Scientist: How does a small protein grip a site that mixes greasy side chains, charges and strand backbone needing hydrogen bonds? The target is a bacterial SAM-dependent methyltransferase: KLKLKFPDAKTVHTDIMKYDPKEKFDYIFISSGSVSLFTDIDICKQILIRIKNWLLKTGKFVFAVDTIKNRCIDDNDYNIAVSVKTKENFEILLKSKNYYEEQTQTQFSPSIYEMYNNTELLQSEFMDFQTHLYKYGEMEQYLKEVGFTQVKTFSSFEKEIAVNDKCDMFLFECGFL

The starting minibinder has 64 residues: MDKEDLEMLKKILEILENGEDESIDIQELFQILRKYGILEDEEIVFASRKDLIKFLKKVIEKYS

Backbone model:
């Protein structure tokens, strides 16, 4: 779930589907690819509609999504994706088993978190992580469907114009006339 | 804060104060804020022009 943050030093921890501010904004920005976590496209569109309605007529919405280039090779078994040590010298392992569903463009990454003190397992947790990977033009269509009339699509933070989905990300700057 | 990044924040503040809507690079602003831990990943930010101006003045003062 996304954290809501305001520049006057308040962070609002609430479900974006329940957030109901009384004002509109000049800028709305999502600093990560968190939109890709909404793998139900109808829910994603509902979120986009809410954001559109929170913008002033001159406002801009800026966000990024993951592309189909981020597709992982399907795994047969769980593999260690991350191995780090804490300040207390505990070992943290993140194991994942990636697989991709082409019909829904969904990258599944069921994951097992394990924390060890030497050889002793202290914690274990399963996470069913998934992201929607975007094709070129796909999110632009959704943005226009929900009511954004001006959409710029870039292939990087250096703002090169996106011309295909051979990039790691799409960056959007959206607004109205 | 790197000199170039601080100079970019000052440019953005000037643009905001002069009321030039078209010239603000929101994405570059937020990349700088993320680089220095001022804006965390997984956050959605809502901003008015006035609040952003006030915020940037505080950041520039702190890192000057």
């Amino acid at each position: 779930k996304l954290k809501l943050k305001f520049p006057d030093a308040k962070t609002v921890h609430t479900d974006i589907m329940k957030y109901d501010p009384k004002e509109k904004f000049d800028y709305i920005f999502i600093s990560s690819g968190s939109v890709s976590l909404f793998t139900d496209i109808d829910i994603c569109k509902q979120i986009l509609i809410r954001i559109k309605n929170w913008l002033l007529k001159t406002g801009k919405f800026v966000f990024a999504v993951d592309t189909i280039k981020n597709r992982c090779i399907d795994d047969n078994d769980y593999n260690i994706a991350v191995s780090v040590k804490t300040k207390e010298n505990f070992e943290i392992l993140l194991k994942s088993k990636n697989y991709y569903e082409e019909q829904t463009q969904t990258q599944f990454s069921p994951s097992i978190y394990e924390m060890y003190n030497n050889t002793e397992l202290l914690q274990s947790e399963f996470m069913d992580f998934q992201t929607h990977l975007y094709k070129y033009g796909e999110m632009e269509q959704y943005l226009k469907e929900v009511g954004f009339t001006q959409v710029k699509t870039f292939s990087s933070f250096e703002k090169e114009i996106a011309v295909n989905d051979k990039c790691d990300m799409f960056l959007f700057e959206c607004g109205f006339l | 804060m790197d000199k170039e990044d601080l100079e970019m924040l000052k440019k953005i503040l000037e643009i905001l104060e002069n009321g030039e809507d078209e010239s603000i690079d929101i994405q570059e602003l937020f990349q700088i804020l993320r680089k220095y831990g001022i804006l965390e990943d997984e956050e959605i930010v809502f901003a008015s022009r006035k609040d952003l101006i006030k915020f940037l003045k505080k950041v520039i003062e702190k890192y000057s």

Colleague: We can compare each candidate with the running best. All structures and outcomes here are predictions, untested by experiment.

Scientist: What would you expect from the binder swaps F46W and L52D?

Colleague: Expect weaker binding, with no reliable pose. Binder strand residue F46 sat among target L4, F6, Y19, F25, I28 and W54, while helical L52 lay against target Y27. Tryptophan may crowd its neighbours, and aspartate may suit an aromatic surface poorly.

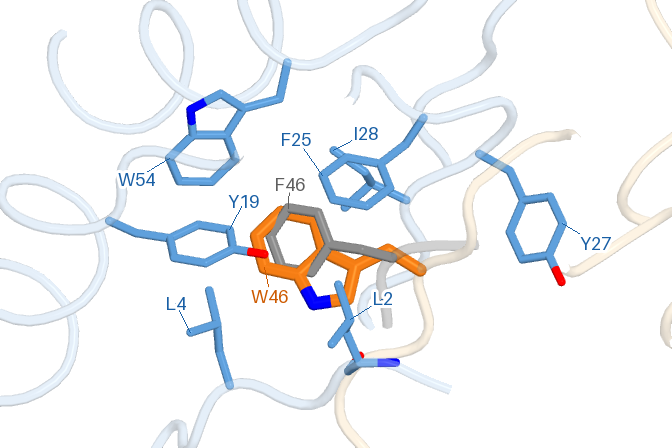
F46W, old side chain gray and new orange, with target residues including Y19, F25 and W54 in blue. Each close-up shows one of several predicted models, with close polar atoms joined by dashes; some don't hold up in repeat predictions, and the text doesn't count them.

Scientist: Does binding rise after Q27E and E43R?

Colleague: No, it is predicted to stay flat. Binder helix position 27 trades target F157 for V62. On the binder's strand, position 43 loses its salt bridge to target K5, and I44 loses backbone bonds to target K3 and K5. We keep the starting design.

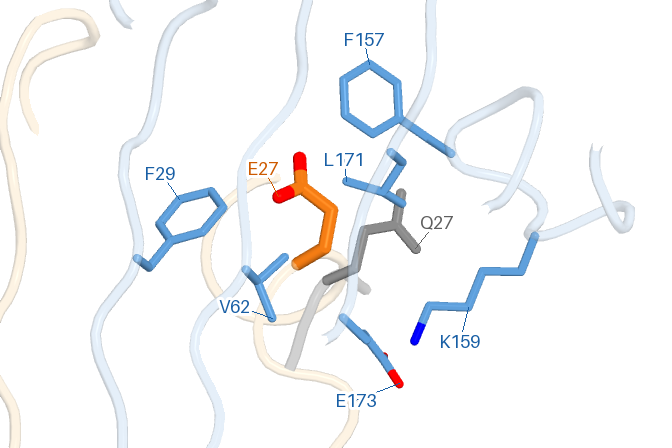
Q27E with target V62, F157 and L171.

Scientist: I only have budget for improvements. Does combining L16A, I26M, L39N and E43M qualify?

Colleague: It doesn't; predicted binding goes down, and the pose is uncertain. Binder L16 and I26 touched target Y27, L39 covered target F29, and E43 paired with target K5. Losing nonpolar surface and a charge pair could both hurt.

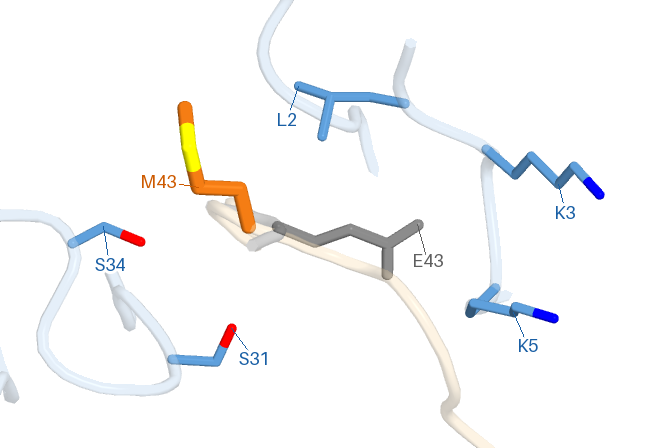
E43M with target K3, K5 and S31.

Scientist: How would D41P change the interaction?

Colleague: It is predicted to strengthen it, making this the running best. The loop aspartate only grazed target S31, whereas proline's backbone hydrogen-bonds to target S32. Binder D21 gains a bond to target Y27, though E43 loses one to target S31. Proline restricts backbone motion and may hold the loop in a useful shape.

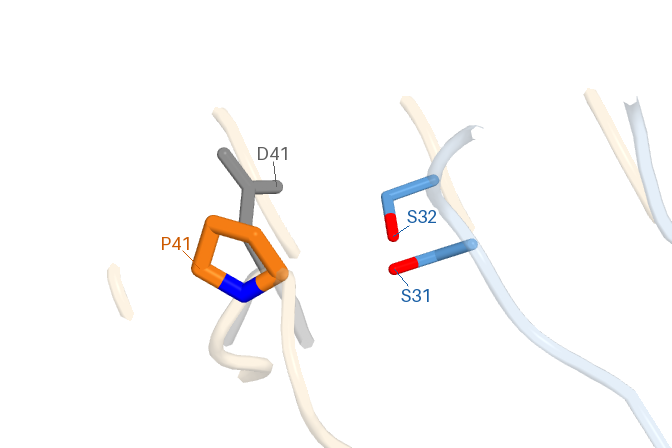
D41P with target S31 and S32.

Scientist: Is complex formation favoured or disfavoured by I44K?

Colleague: Strongly disfavoured in the prediction, with no dependable pose. This strand isoleucine nestled against target L4, I28 and I30 while its backbone paired with target K3 and K5. Burying a charge there probably costs too much.

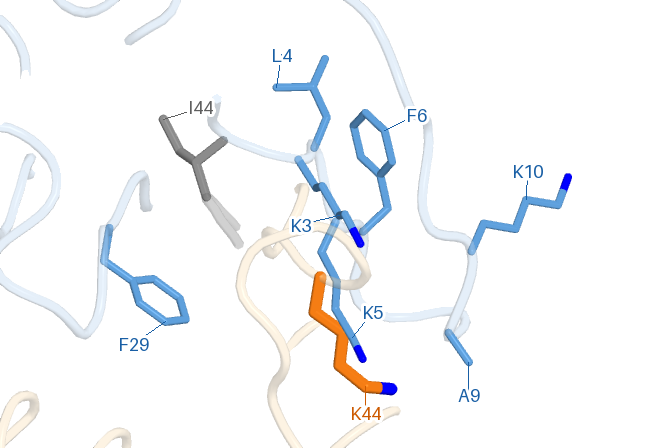
I44K laid onto the earlier design's pose, with target K3, L4 and K5.

Scientist: What would you expect from E22D, P41S, A47H and S48R?

Colleague: Likely weaker binding, the model says. Binder H47 adds contact with target Y27 and F29, and R48 forms salt bridges with target E23 and D26. But position 41 loses its bond to target S32, and position 22 its faint touch on target K60. Losing proline may outweigh the gains, though that swap isn't isolated.

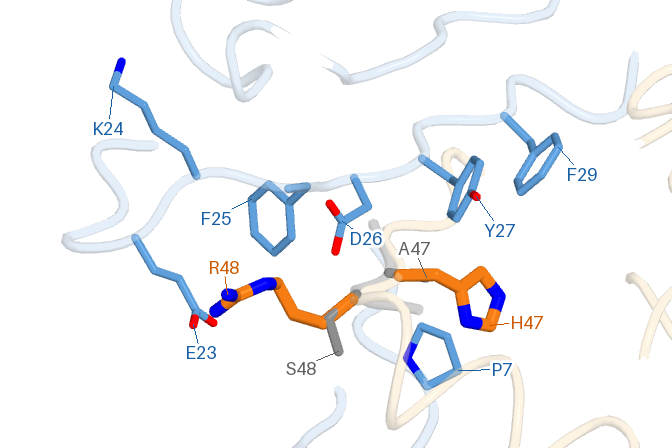
A47H and S48R with target E23, D26, Y27 and F29.

Scientist: Does binding rise after D51V and L52F?

Colleague: No, predicted binding falls sharply. In the binder's third helix, D51 rested on target P7 and L52 on target Y27. Phenylalanine might be too bulky, but without a trustworthy new pose the cause stays open.

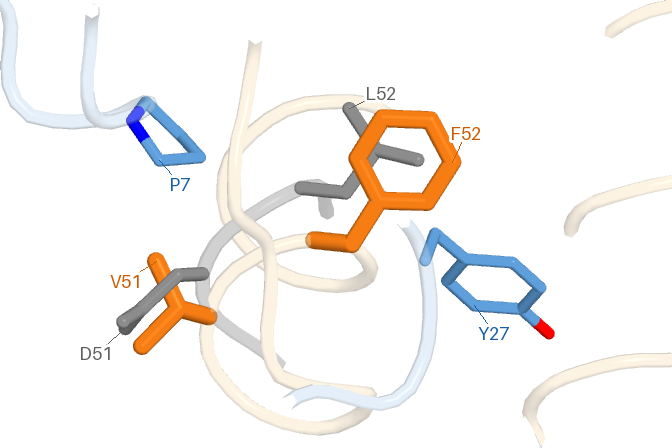
D51V and L52F with target P7 and Y27.

Scientist: Does S48L earn a place in my budget?

Colleague: It doesn't; predicted binding is flat. The loop serine skimmed target F25 and D26, and leucine merely brushes those plus K24 and L56, probably burying little surface.

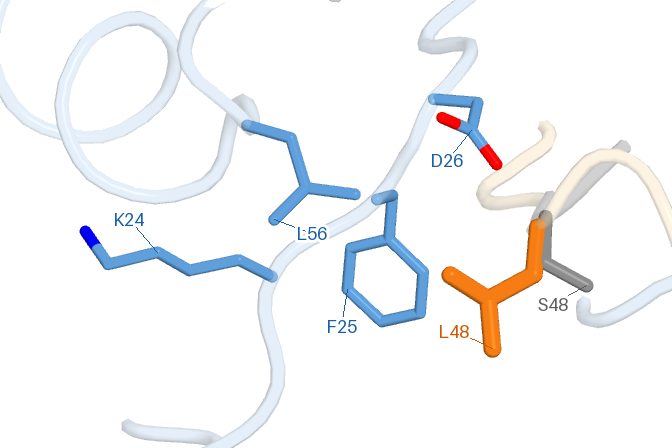
S48L with target K24, F25, D26 and L56.

Scientist: How would E42D change the interaction?

Colleague: It likely wouldn't, by the prediction. The shorter loop side chain loses the salt bridge to target K3 but keeps the backbone bond and packing there, suggesting that bridge adds little.

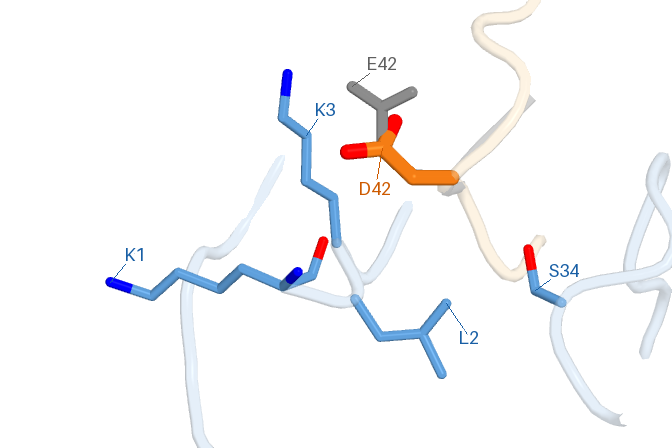
E42D with target K3.

Scientist: Is complex formation favoured or disfavoured by R34L?

Colleague: Neither, as modelled. This helix position still touches target S31 but loses its hydrogen bond to that backbone. Binder P41 gains a bond to the same serine, perhaps compensating.

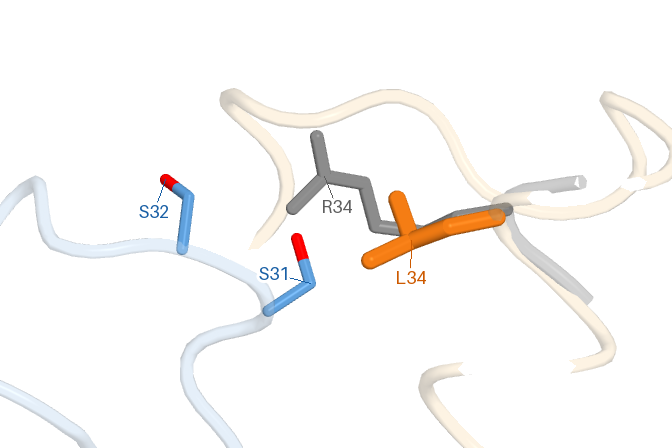
R34L with target S31 and S32.

Scientist: What would you expect from E43Q?

Colleague: Expect weaker binding. Glutamine gains a backbone bond to target S31 but loses the packing and salt bridge with target K5, and binder P41 lets go of target S32. Charge may matter, yet the earlier candidate containing E43R held level, so the bridge alone is an incomplete explanation. The running best still carries only D41P.

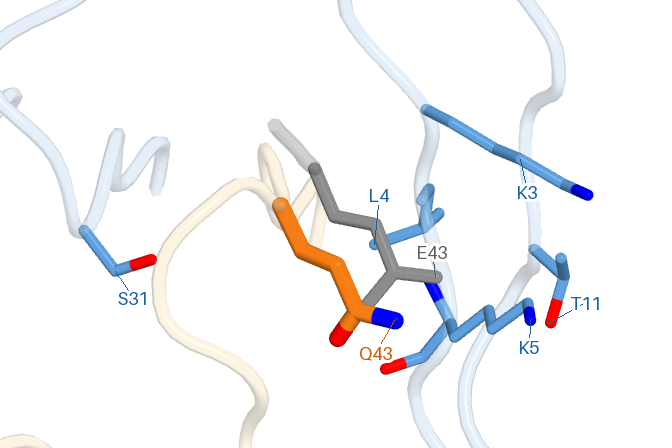
E43Q with target K5 and S31.

Scientist: Does binding rise after F30Y, V45I, F46A and A47I?

Colleague: Yes, predicted binding rises greatly, and all four join the running best. Binder helix residue F30 touched target F29. Tyrosine also reaches target V62, F63, F157 and L171, and hydrogen-bonds to the backbone of target I30 and A64, plausibly through its hydroxyl. Binder I26 gains contact with target F29, K60 and E173.

On the binder's strand, I45 and I47 keep their backbone pairing and lie against target F29 and Y27 respectively, while A46 retains only target F25. Tyrosine is a tempting explanation, but the credit belongs to the set.

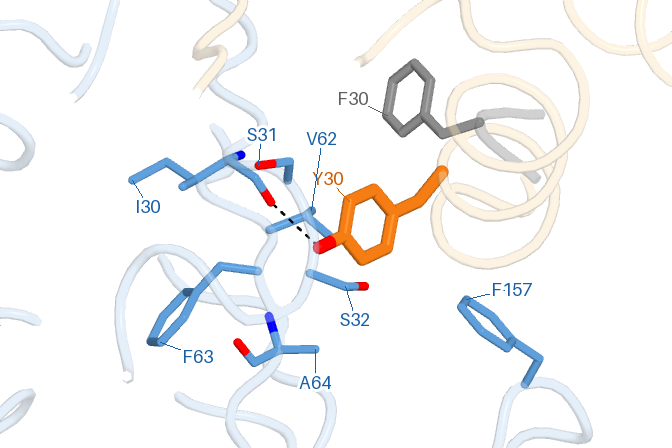
F30Y with target I30, V62, F63, A64 and F157.

Scientist: Does I26V with E43P qualify for my budget?

Colleague: It doesn't; computed binding goes down. The smaller valine keeps target K60 but loses target Y27, F29, V62 and E173. Proline keeps the backbone bond to target S31 but gives up target K5. Either loss could be responsible.

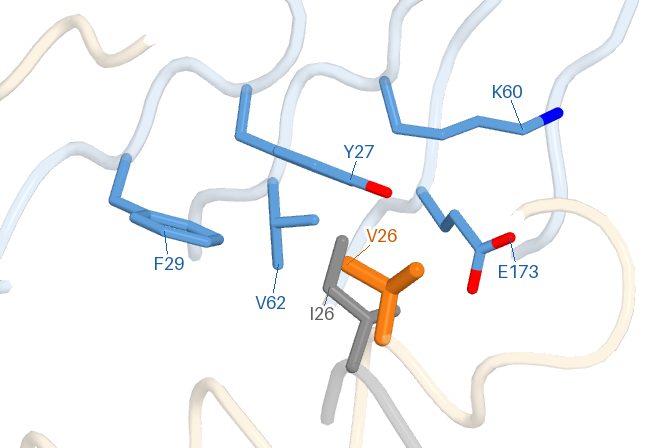
I26V with target Y27, F29, K60 and V62.

Scientist: How would I38V change the interaction?

Colleague: It is expected to weaken it, so isoleucine stays. Either loop residue bonds through its backbone to target K5, and binder A46 even gains target I28. The contacts don't explain this drop.

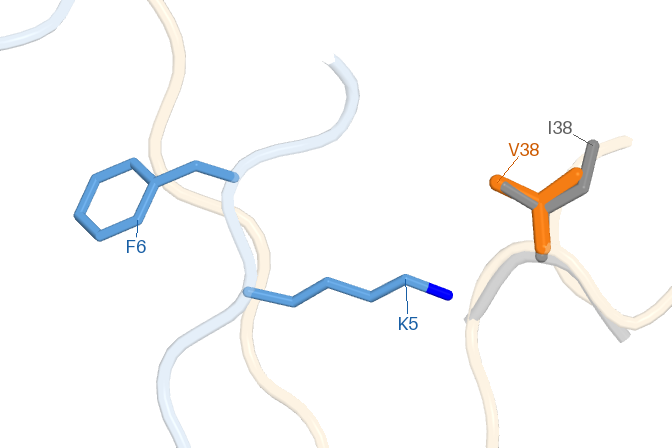
I38V with target K5 and F6.

Scientist: Is complex formation favoured or disfavoured by Q27V with R34Q?

Colleague: Favoured in the prediction, so both helix swaps are kept. Valine adds target F157 and L171 to the F154 and K159 that glutamine touched, plausibly suiting this largely nonpolar patch. Binder Q34 leaves target F157 but bonds to target S32's backbone as well as its side chain. Binder Y30 also gains a bond to that serine. The swaps' shares can't be separated.

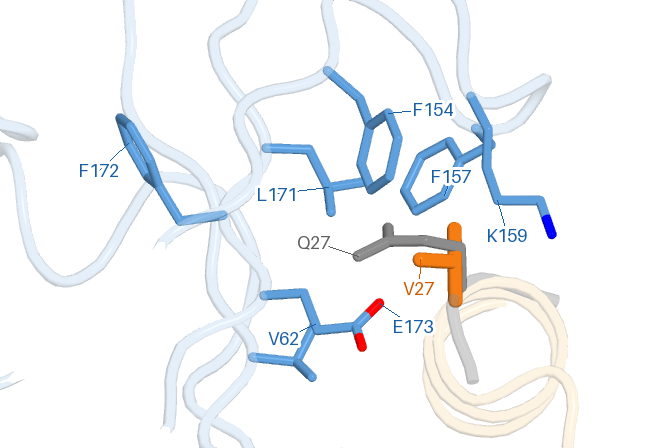
Q27V with target F154, F157, K159 and L171.

Scientist: Which design is best overall?

Colleague: That last candidate, predicted to bind far better than the start. It carries Q27V, F30Y, R34Q, D41P, V45I, F46A and A47I: MDKEDLEMLKKILEILENGEDESIDIVELYQILQKYGILEPEEIIAISRKDLIKFLKKVIEKYS

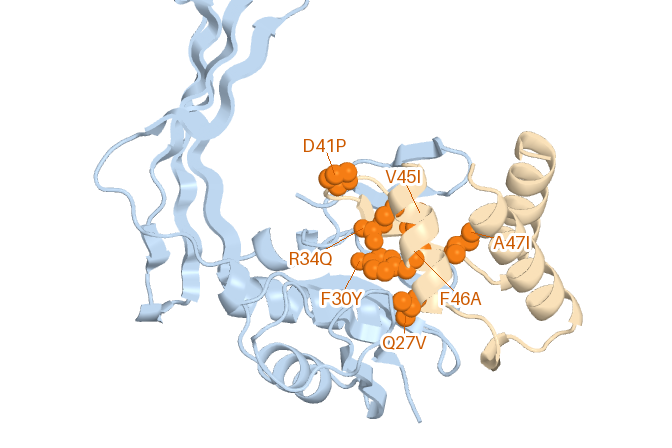
The final complex, target pale blue and binder pale orange, with side chains changed from the start as orange spheres.

Scientist: So what does this target want?

Colleague: The predictions favour a binder strand that pairs with the backbone of target K3, K5, D26, Y27 and F29, with nonpolar side chains at binder positions 44, 45 and 47. Position 46 can be small in that setting. Just before them, proline is preferred at 41, and glutamate at 43 facing target K5.

In the binder's second helix, they favour isoleucine at 26 over target Y27 and F29, valine at 27 against target F154 and F157, tyrosine at 30 for both packing and hydrogen bonds, and glutamine at 34 beside target S32, though these preferences come from combined swaps.

Avoid lysine at binder position 44, glutamine at 43 and valine at 38, and be wary of shrinking I26 or replacing L52.